Biochemist: The target is a helix-turn-helix transcriptional regulator from Alphaproteobacteria: MESGYCSDNLQSAVPVFAALGDPVRLSIVARLSENGPLPTVQLTDGTGGITRQGINRHLRVLEDAGLVESARVGRVRQWQLRAQQIAIIREHLDRLSAVWDARIEGLRAFVEDGDER

The starting nanobody, numbered sequentially along its chain, is: QVQLVESVGGLVQPGDSLRLSCAASGPTFSITLMAWFRQVPGKEREFVSHINYDGETNYADSVEGRFTISRDSAKRTVYLQMNTLAPEDTAAYYCAARSVYAAYGDDELDSYSWGQGTLVTVSS

The predicted pose of the binder on its target:
Amino acid sequence: MESGYCSDNLQSAVPVFAALGDPVRLSIVARLSENGPLPTVQLTDGTGGITRQGINRHLRVLEDAGLVESARVGRVRQWQLRAQQIAIIREHLDRLSAVWDARIEGLRAFVEDGDER
Amino acid sequence: QVQLVESVGGLVQPGDSLRLSCAASGPTFSITLMAWFRQVPGKEREFVSHINYDGETNYADSVEGRFTISRDSAKRTVYLQMNTLAPEDTAAYYCAARSVYAAYGDDELDSYSWGQGTLVTVSS
């Protein structure tokens, strides 16, 4: 029951992890984490030759996945991380680590019980 | 590839309601956005509504307050509830989906996979 439920939960995170699986998108997320919210033009600056159209496409991938959101402030579109969605990613990684830790703990307990005989 | 199949549309009277559904099949695990577009013959396909992976929704101004997009818990079927239909809503309605892996060309509409469309007619 629990491992089947964990597998279903991990599969539901696949699109979110896929959205992060790109160097430009990871850079956008990192910059928003440190200095967000930021306008699109500022996210374009410092990307080393990626056009504004290219940055907009990456932002669409992140927005579609629920990792970022935008709002207009005056005439400028500002971008920021969705903190809740980042926390969900952390939870998925923690669950995966916990499953592995439980398997290692079971193996250690088996070996230690066998050794004491 | 992802395949999209819309429900049958219909002929309705002004003020009526109609609900469309669209089922996605194939490699659906990568879908991050599901959307509805519509097209009147001789005009460009226009955005109606979308729902992203986190459940956030957006609507064209012309339908906001009257149309509602929703999705099943498996994120493979999207619905469009159309209330207070008017003759102006007569169009072919297309289901669309966008993958996290979508290729983007010069036209943003190229980033979508498309259903075959279903006709909704609101009599005048």

Structural biologist: All the structures and outcomes here are predictions, with no binding measurements behind them.

Biochemist: What do the binder mutations I31V and E108D do together?

Structural biologist: The variant is far inferior by the score. In the parent sequence, I31 in CDR1 grazes target P15, and E108 in CDR3 just reaches target R60. Each mutation removes one carbon, and the binder can no longer be placed reliably. This pair alone can't show which is responsible.

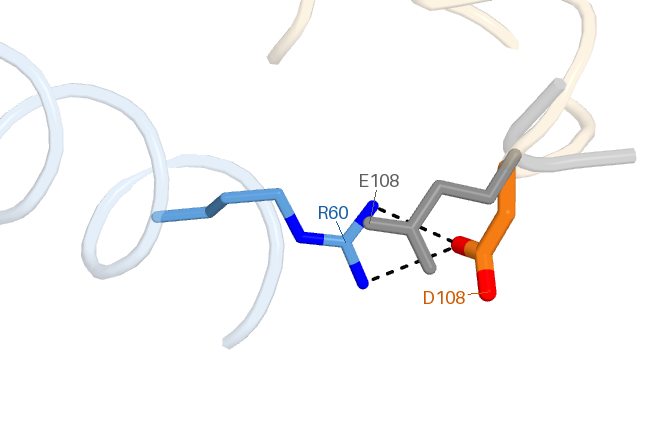
Binder E108D beside target R60, with the old side chain gray, the new one orange and target residues blue. Dashes in these pictures mark polar contacts in a single prediction; some don't hold up in repeat predictions, and the text doesn't count them.

Biochemist: And E108D alone?

Structural biologist: It too is far inferior by the score, with no dependable pose. The charge is unchanged, so glutamate's longer reach toward target R60 may matter, though such a faint contact hardly explains so large a loss.

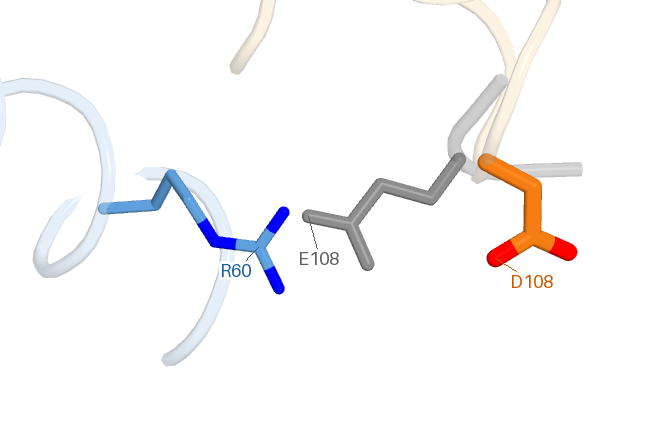
Binder E108D with target R60.

Biochemist: What about I31W?

Structural biologist: By the score, that is far inferior. Isoleucine only brushes target P15, and with tryptophan the binding mode becomes uncertain. A light contact needn't mean spare room, and the indole ring may simply not fit.

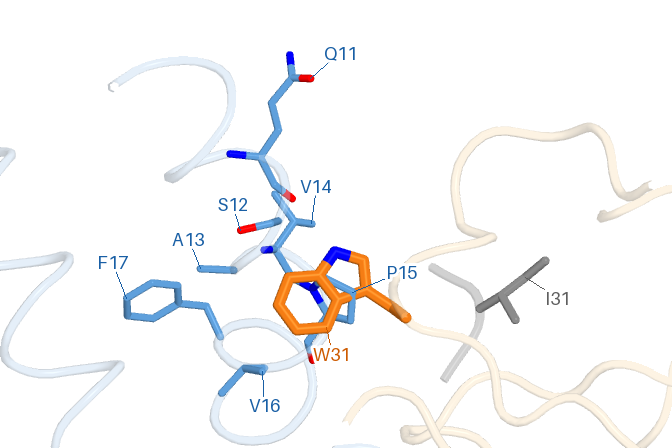
Binder I31W, laid onto the parent's pose, near target residues Q11 through F17.

Biochemist: How does T32S with Y104W fare?

Structural biologist: This pair is far inferior by the score. Binder T32 rests against target D64 and A65, while Y104 in CDR3 lies against target R57 and V61, all helical residues. The variant has no trustworthy pose. Losing threonine's methyl group could loosen the packing, or the larger ring could crowd the helix, but I can't separate the two.

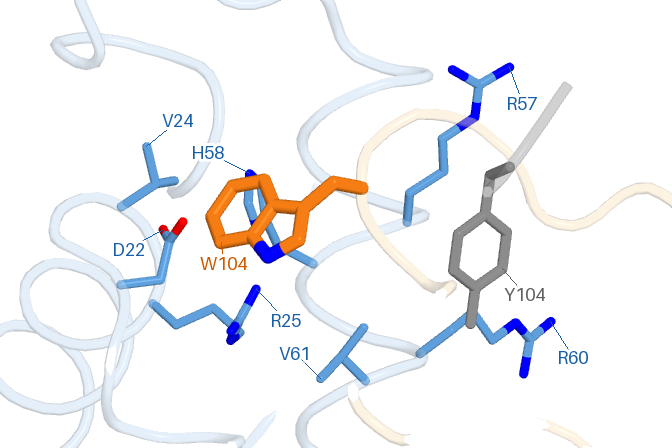
Binder Y104W, laid onto the parent's pose, with target residues including R57, R60 and V61.

Biochemist: In CDR2, what happens with D54N and E56Y?

Structural biologist: The result is far inferior by the score. Both binder acids form salt bridges with R82 in a target loop. D54 also touches target Q85, and E56 sits near the like charge of target E69. The mutations neutralize both acids and add a bulky ring, leaving no convincing placement.

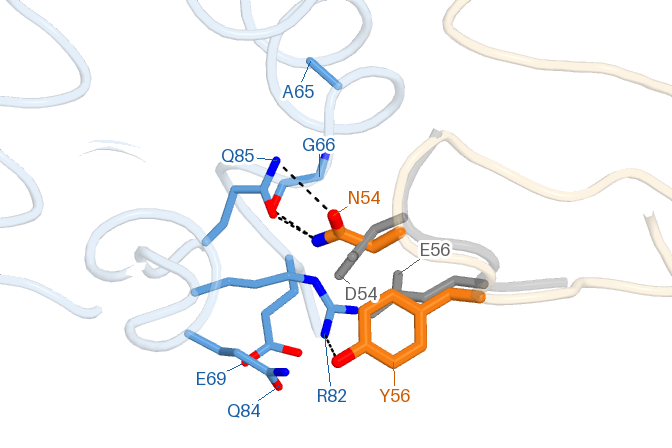
Binder D54N and E56Y among target residues including E69, R82 and Q85.

Biochemist: What if the only mutation is D54Y?

Structural biologist: That is also far inferior by the score. Aspartate's contacts with target R82 and Q85 give way to an unresolved pose. Charge and size change together, so this doesn't prove the salt bridge is needed; tyrosine may just be too large here.

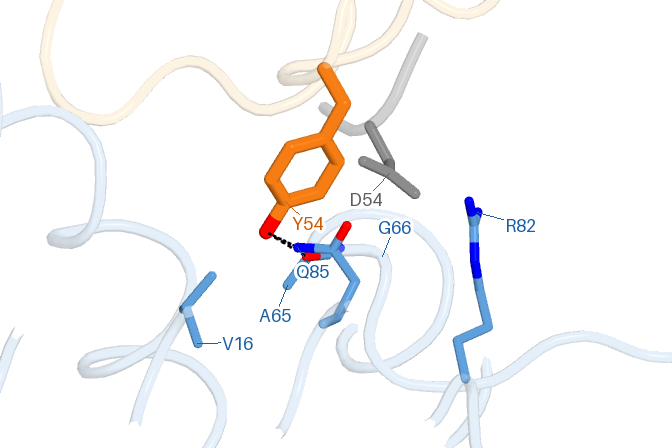
Binder D54Y near target residues including G66, R82 and Q85.

Biochemist: And E56Y by itself?

Structural biologist: It is inferior by the score, though less severely than when paired with D54N. Tyrosine removes a possible repulsion from target E69 but gives up the salt bridge to target R82, and no clear pose emerges. I infer that the attraction outweighs the repulsion.

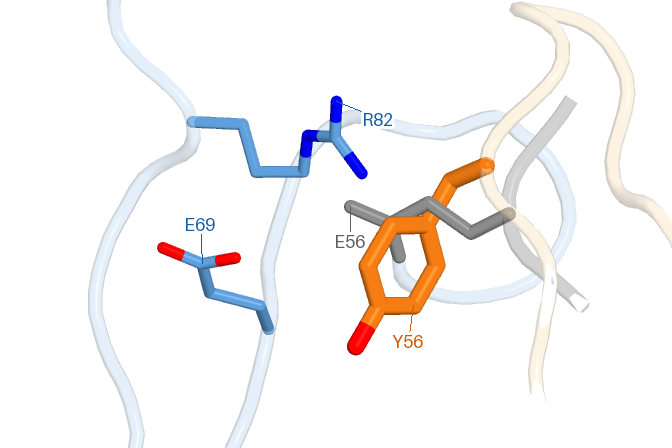
Binder E56Y with target E69 and R82.

Biochemist: What does Y53W do?

Structural biologist: It makes the design inferior by the score. Binder Y53 nestles against target P15, V16 and A65, hydrogen-bonds to the backbone of S12, and shares a backbone-to-backbone hydrogen bond with D64. The tryptophan variant can't be positioned with confidence. Its ring is wider and lacks the hydroxyl, which probably suits this niche less well.

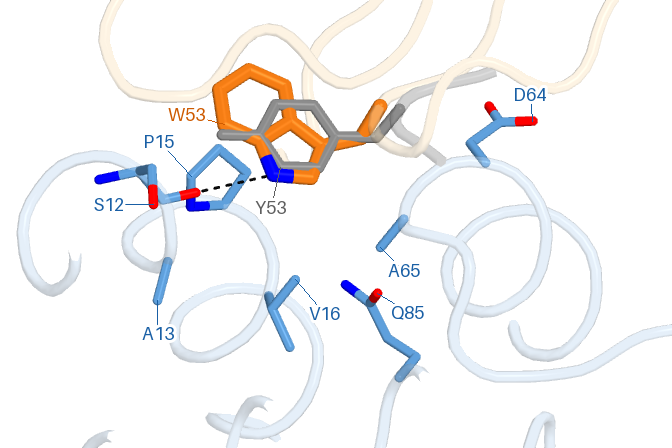
Binder Y53W among target residues including S12, P15, V16 and A65.

Biochemist: How about G105D in CDR3?

Structural biologist: The variant is about level by the score, so the parent sequence stays. A hydrogen bond from the binder backbone to target R57 is exchanged for one to target R60. An acid near two arginines might look attractive, but no salt bridge appears.

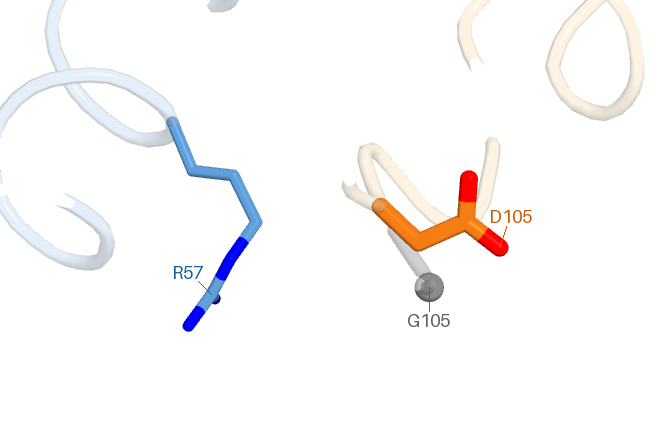
Binder G105D beside target R57.

Biochemist: What comes of N52W?

Structural biologist: By the score, it is far inferior. Binder N52 in CDR2 hydrogen-bonds to the backbone of target E63 and sits against D64. Tryptophan probably can't reproduce the small amide's close fit to the helix, and the complex loses any reliable arrangement.

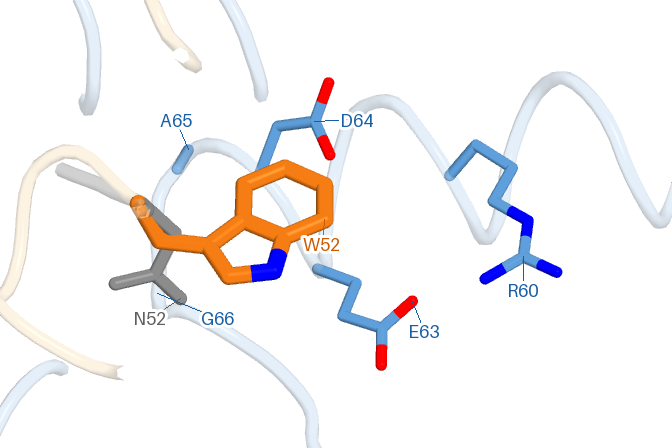
Binder N52W, laid onto the parent's pose, near target residues including E63 and D64.

Biochemist: And N58K together with Y104G?

Structural biologist: That variant is superior by the score and becomes the parent sequence. Binder position 58 has no persistent target contact before or after. Position 104 trades ring packing against target R57 and V61 for a backbone hydrogen bond to R57, while binder G105 loses its own bond to that arginine. The backbone of binder A103 now bonds to target R60, and binder R98 lies against R60 despite their like charges. Glycine may let CDR3 settle differently, but neither mutation is tested alone.

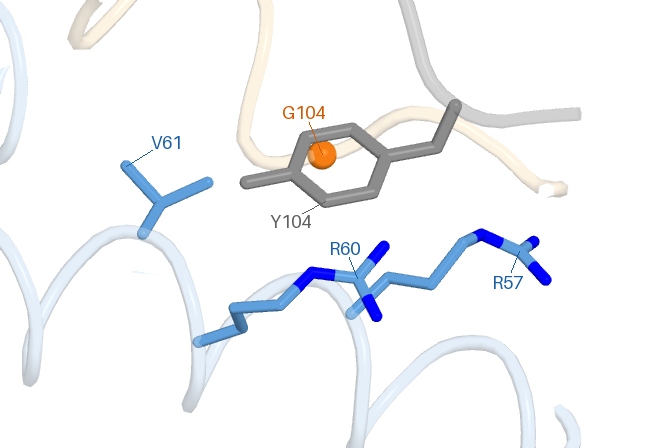
Binder Y104G with target R57, R60 and V61, the old binder laid onto the new pose.

Biochemist: On that parent sequence, what does N52D give?

Structural biologist: A design far inferior by the score, without a credible pose. Aspartate is nearly the same size as asparagine, but it can't donate a hydrogen bond to the backbone of target E63, and it brings negative charge beside target D64. Together with N52W, this suggests the site needs a compact, neutral donor.

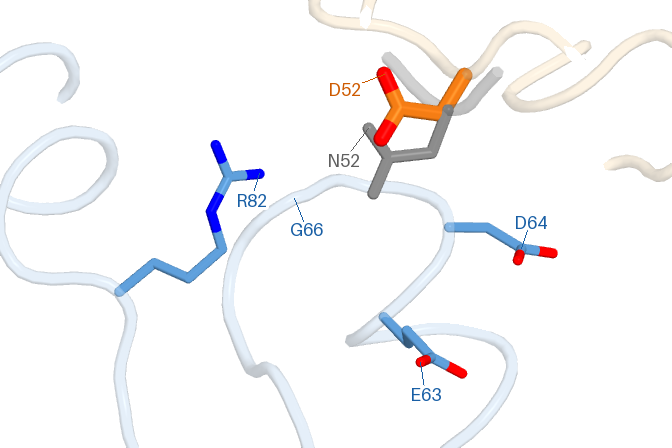
Binder N52D with target E63, D64, G66 and R82.

Biochemist: What about Y53Q with D54N?

Structural biologist: The combination is inferior by the score. Binder Q53 keeps the same partners as tyrosine. N54 loses the salt bridge to target R82, but touches target G66 and hydrogen-bonds to its backbone and to Q85. Elsewhere, binder E56 no longer lies against R82 or near E69, and binder Y101 loses contact with target A18. Thinner packing may be the cost, though I can't assign it to either mutation.

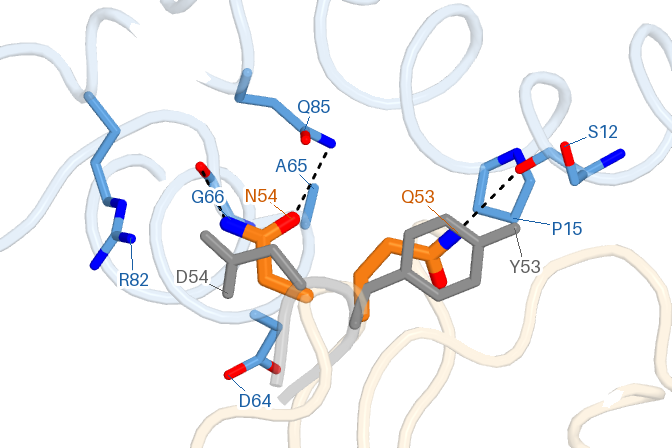
Binder Y53Q and D54N with target residues including S12, G66, R82 and Q85.

Biochemist: How does S111T turn out?

Structural biologist: It is superior by the score and is carried forward. This CDR3 serine has no lasting target contact, and threonine only skims target R60. Binder K58 also comes near target R77, a like charge. These contacts don't explain the gain, although a branched side chain might steady the loop.

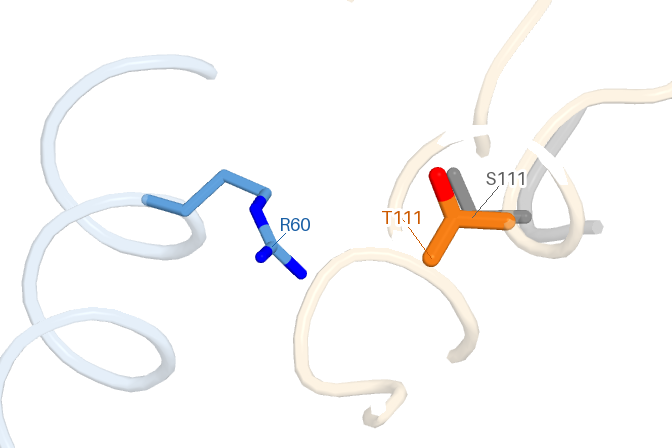
Binder S111T beside target R60.

Biochemist: And D54A?

Structural biologist: By the score it is superior, so it joins the parent sequence. The salt bridge to target R82 and the packing against Q85 give way to glancing contacts with G66, R82 and Q85. That bridge is evidently dispensable in this background, where binder E56 still pairs with R82. Given the tyrosine result, small size may matter more than charge at position 54.

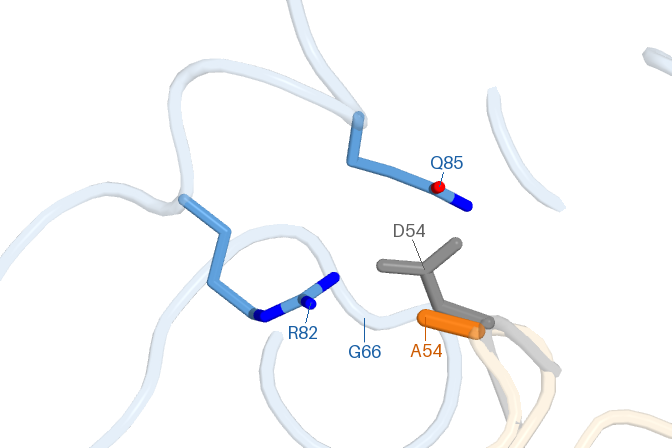
Binder D54A with target G66, R82 and Q85.

Biochemist: Which design is best overall?

Structural biologist: The one carrying D54A, N58K, Y104G and S111T: QVQLVESVGGLVQPGDSLRLSCAASGPTFSITLMAWFRQVPGKEREFVSHINYAGETKYADSVEGRFTISRDSAKRTVYLQMNTLAPEDTAAYYCAARSVYAAGGDDELDTYSWGQGTLVTVSS

It is far superior to the start by the score, and its interface is predicted with moderate confidence.

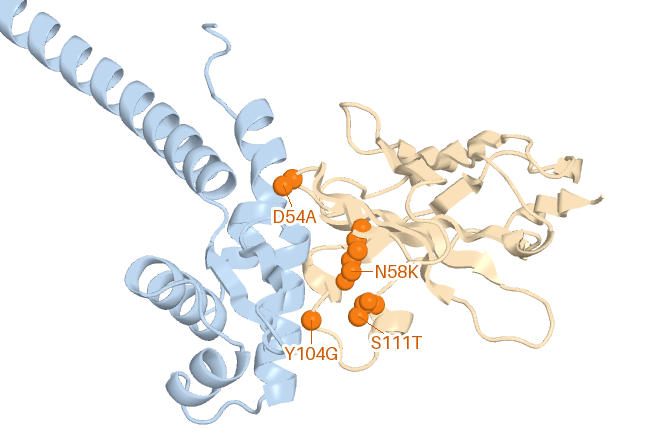
The whole final complex, with the target pale blue, the binder pale orange and side chains that differ from the start as orange spheres.

Biochemist: So what does this target want from a binder?

Structural biologist: The predictions favor a close fit around target D64, with binder T32 and L33 packing against it and R98 supplying a salt bridge. In CDR2 they favor a neutral amide at 52, tyrosine at 53, a small side chain at 54 and an acid at 56 facing target R82. Binder V100 and Y101 add nonpolar cover over the target patch of P15, A18 and A19, though neither is varied.

Near target R57 and R60, the favored CDR3 offers backbone hydrogen bonds from A103, G104 and G105, with D106 pairing with R57 and a full-length glutamate at 108 against R60. Threonine is preferred to serine at 111. For predicted binding, avoid bulky rings at 31, 52 and 54, tryptophan at 53 and possibly 104, an acid at 52, tyrosine at 56 and a shortened acid at 108.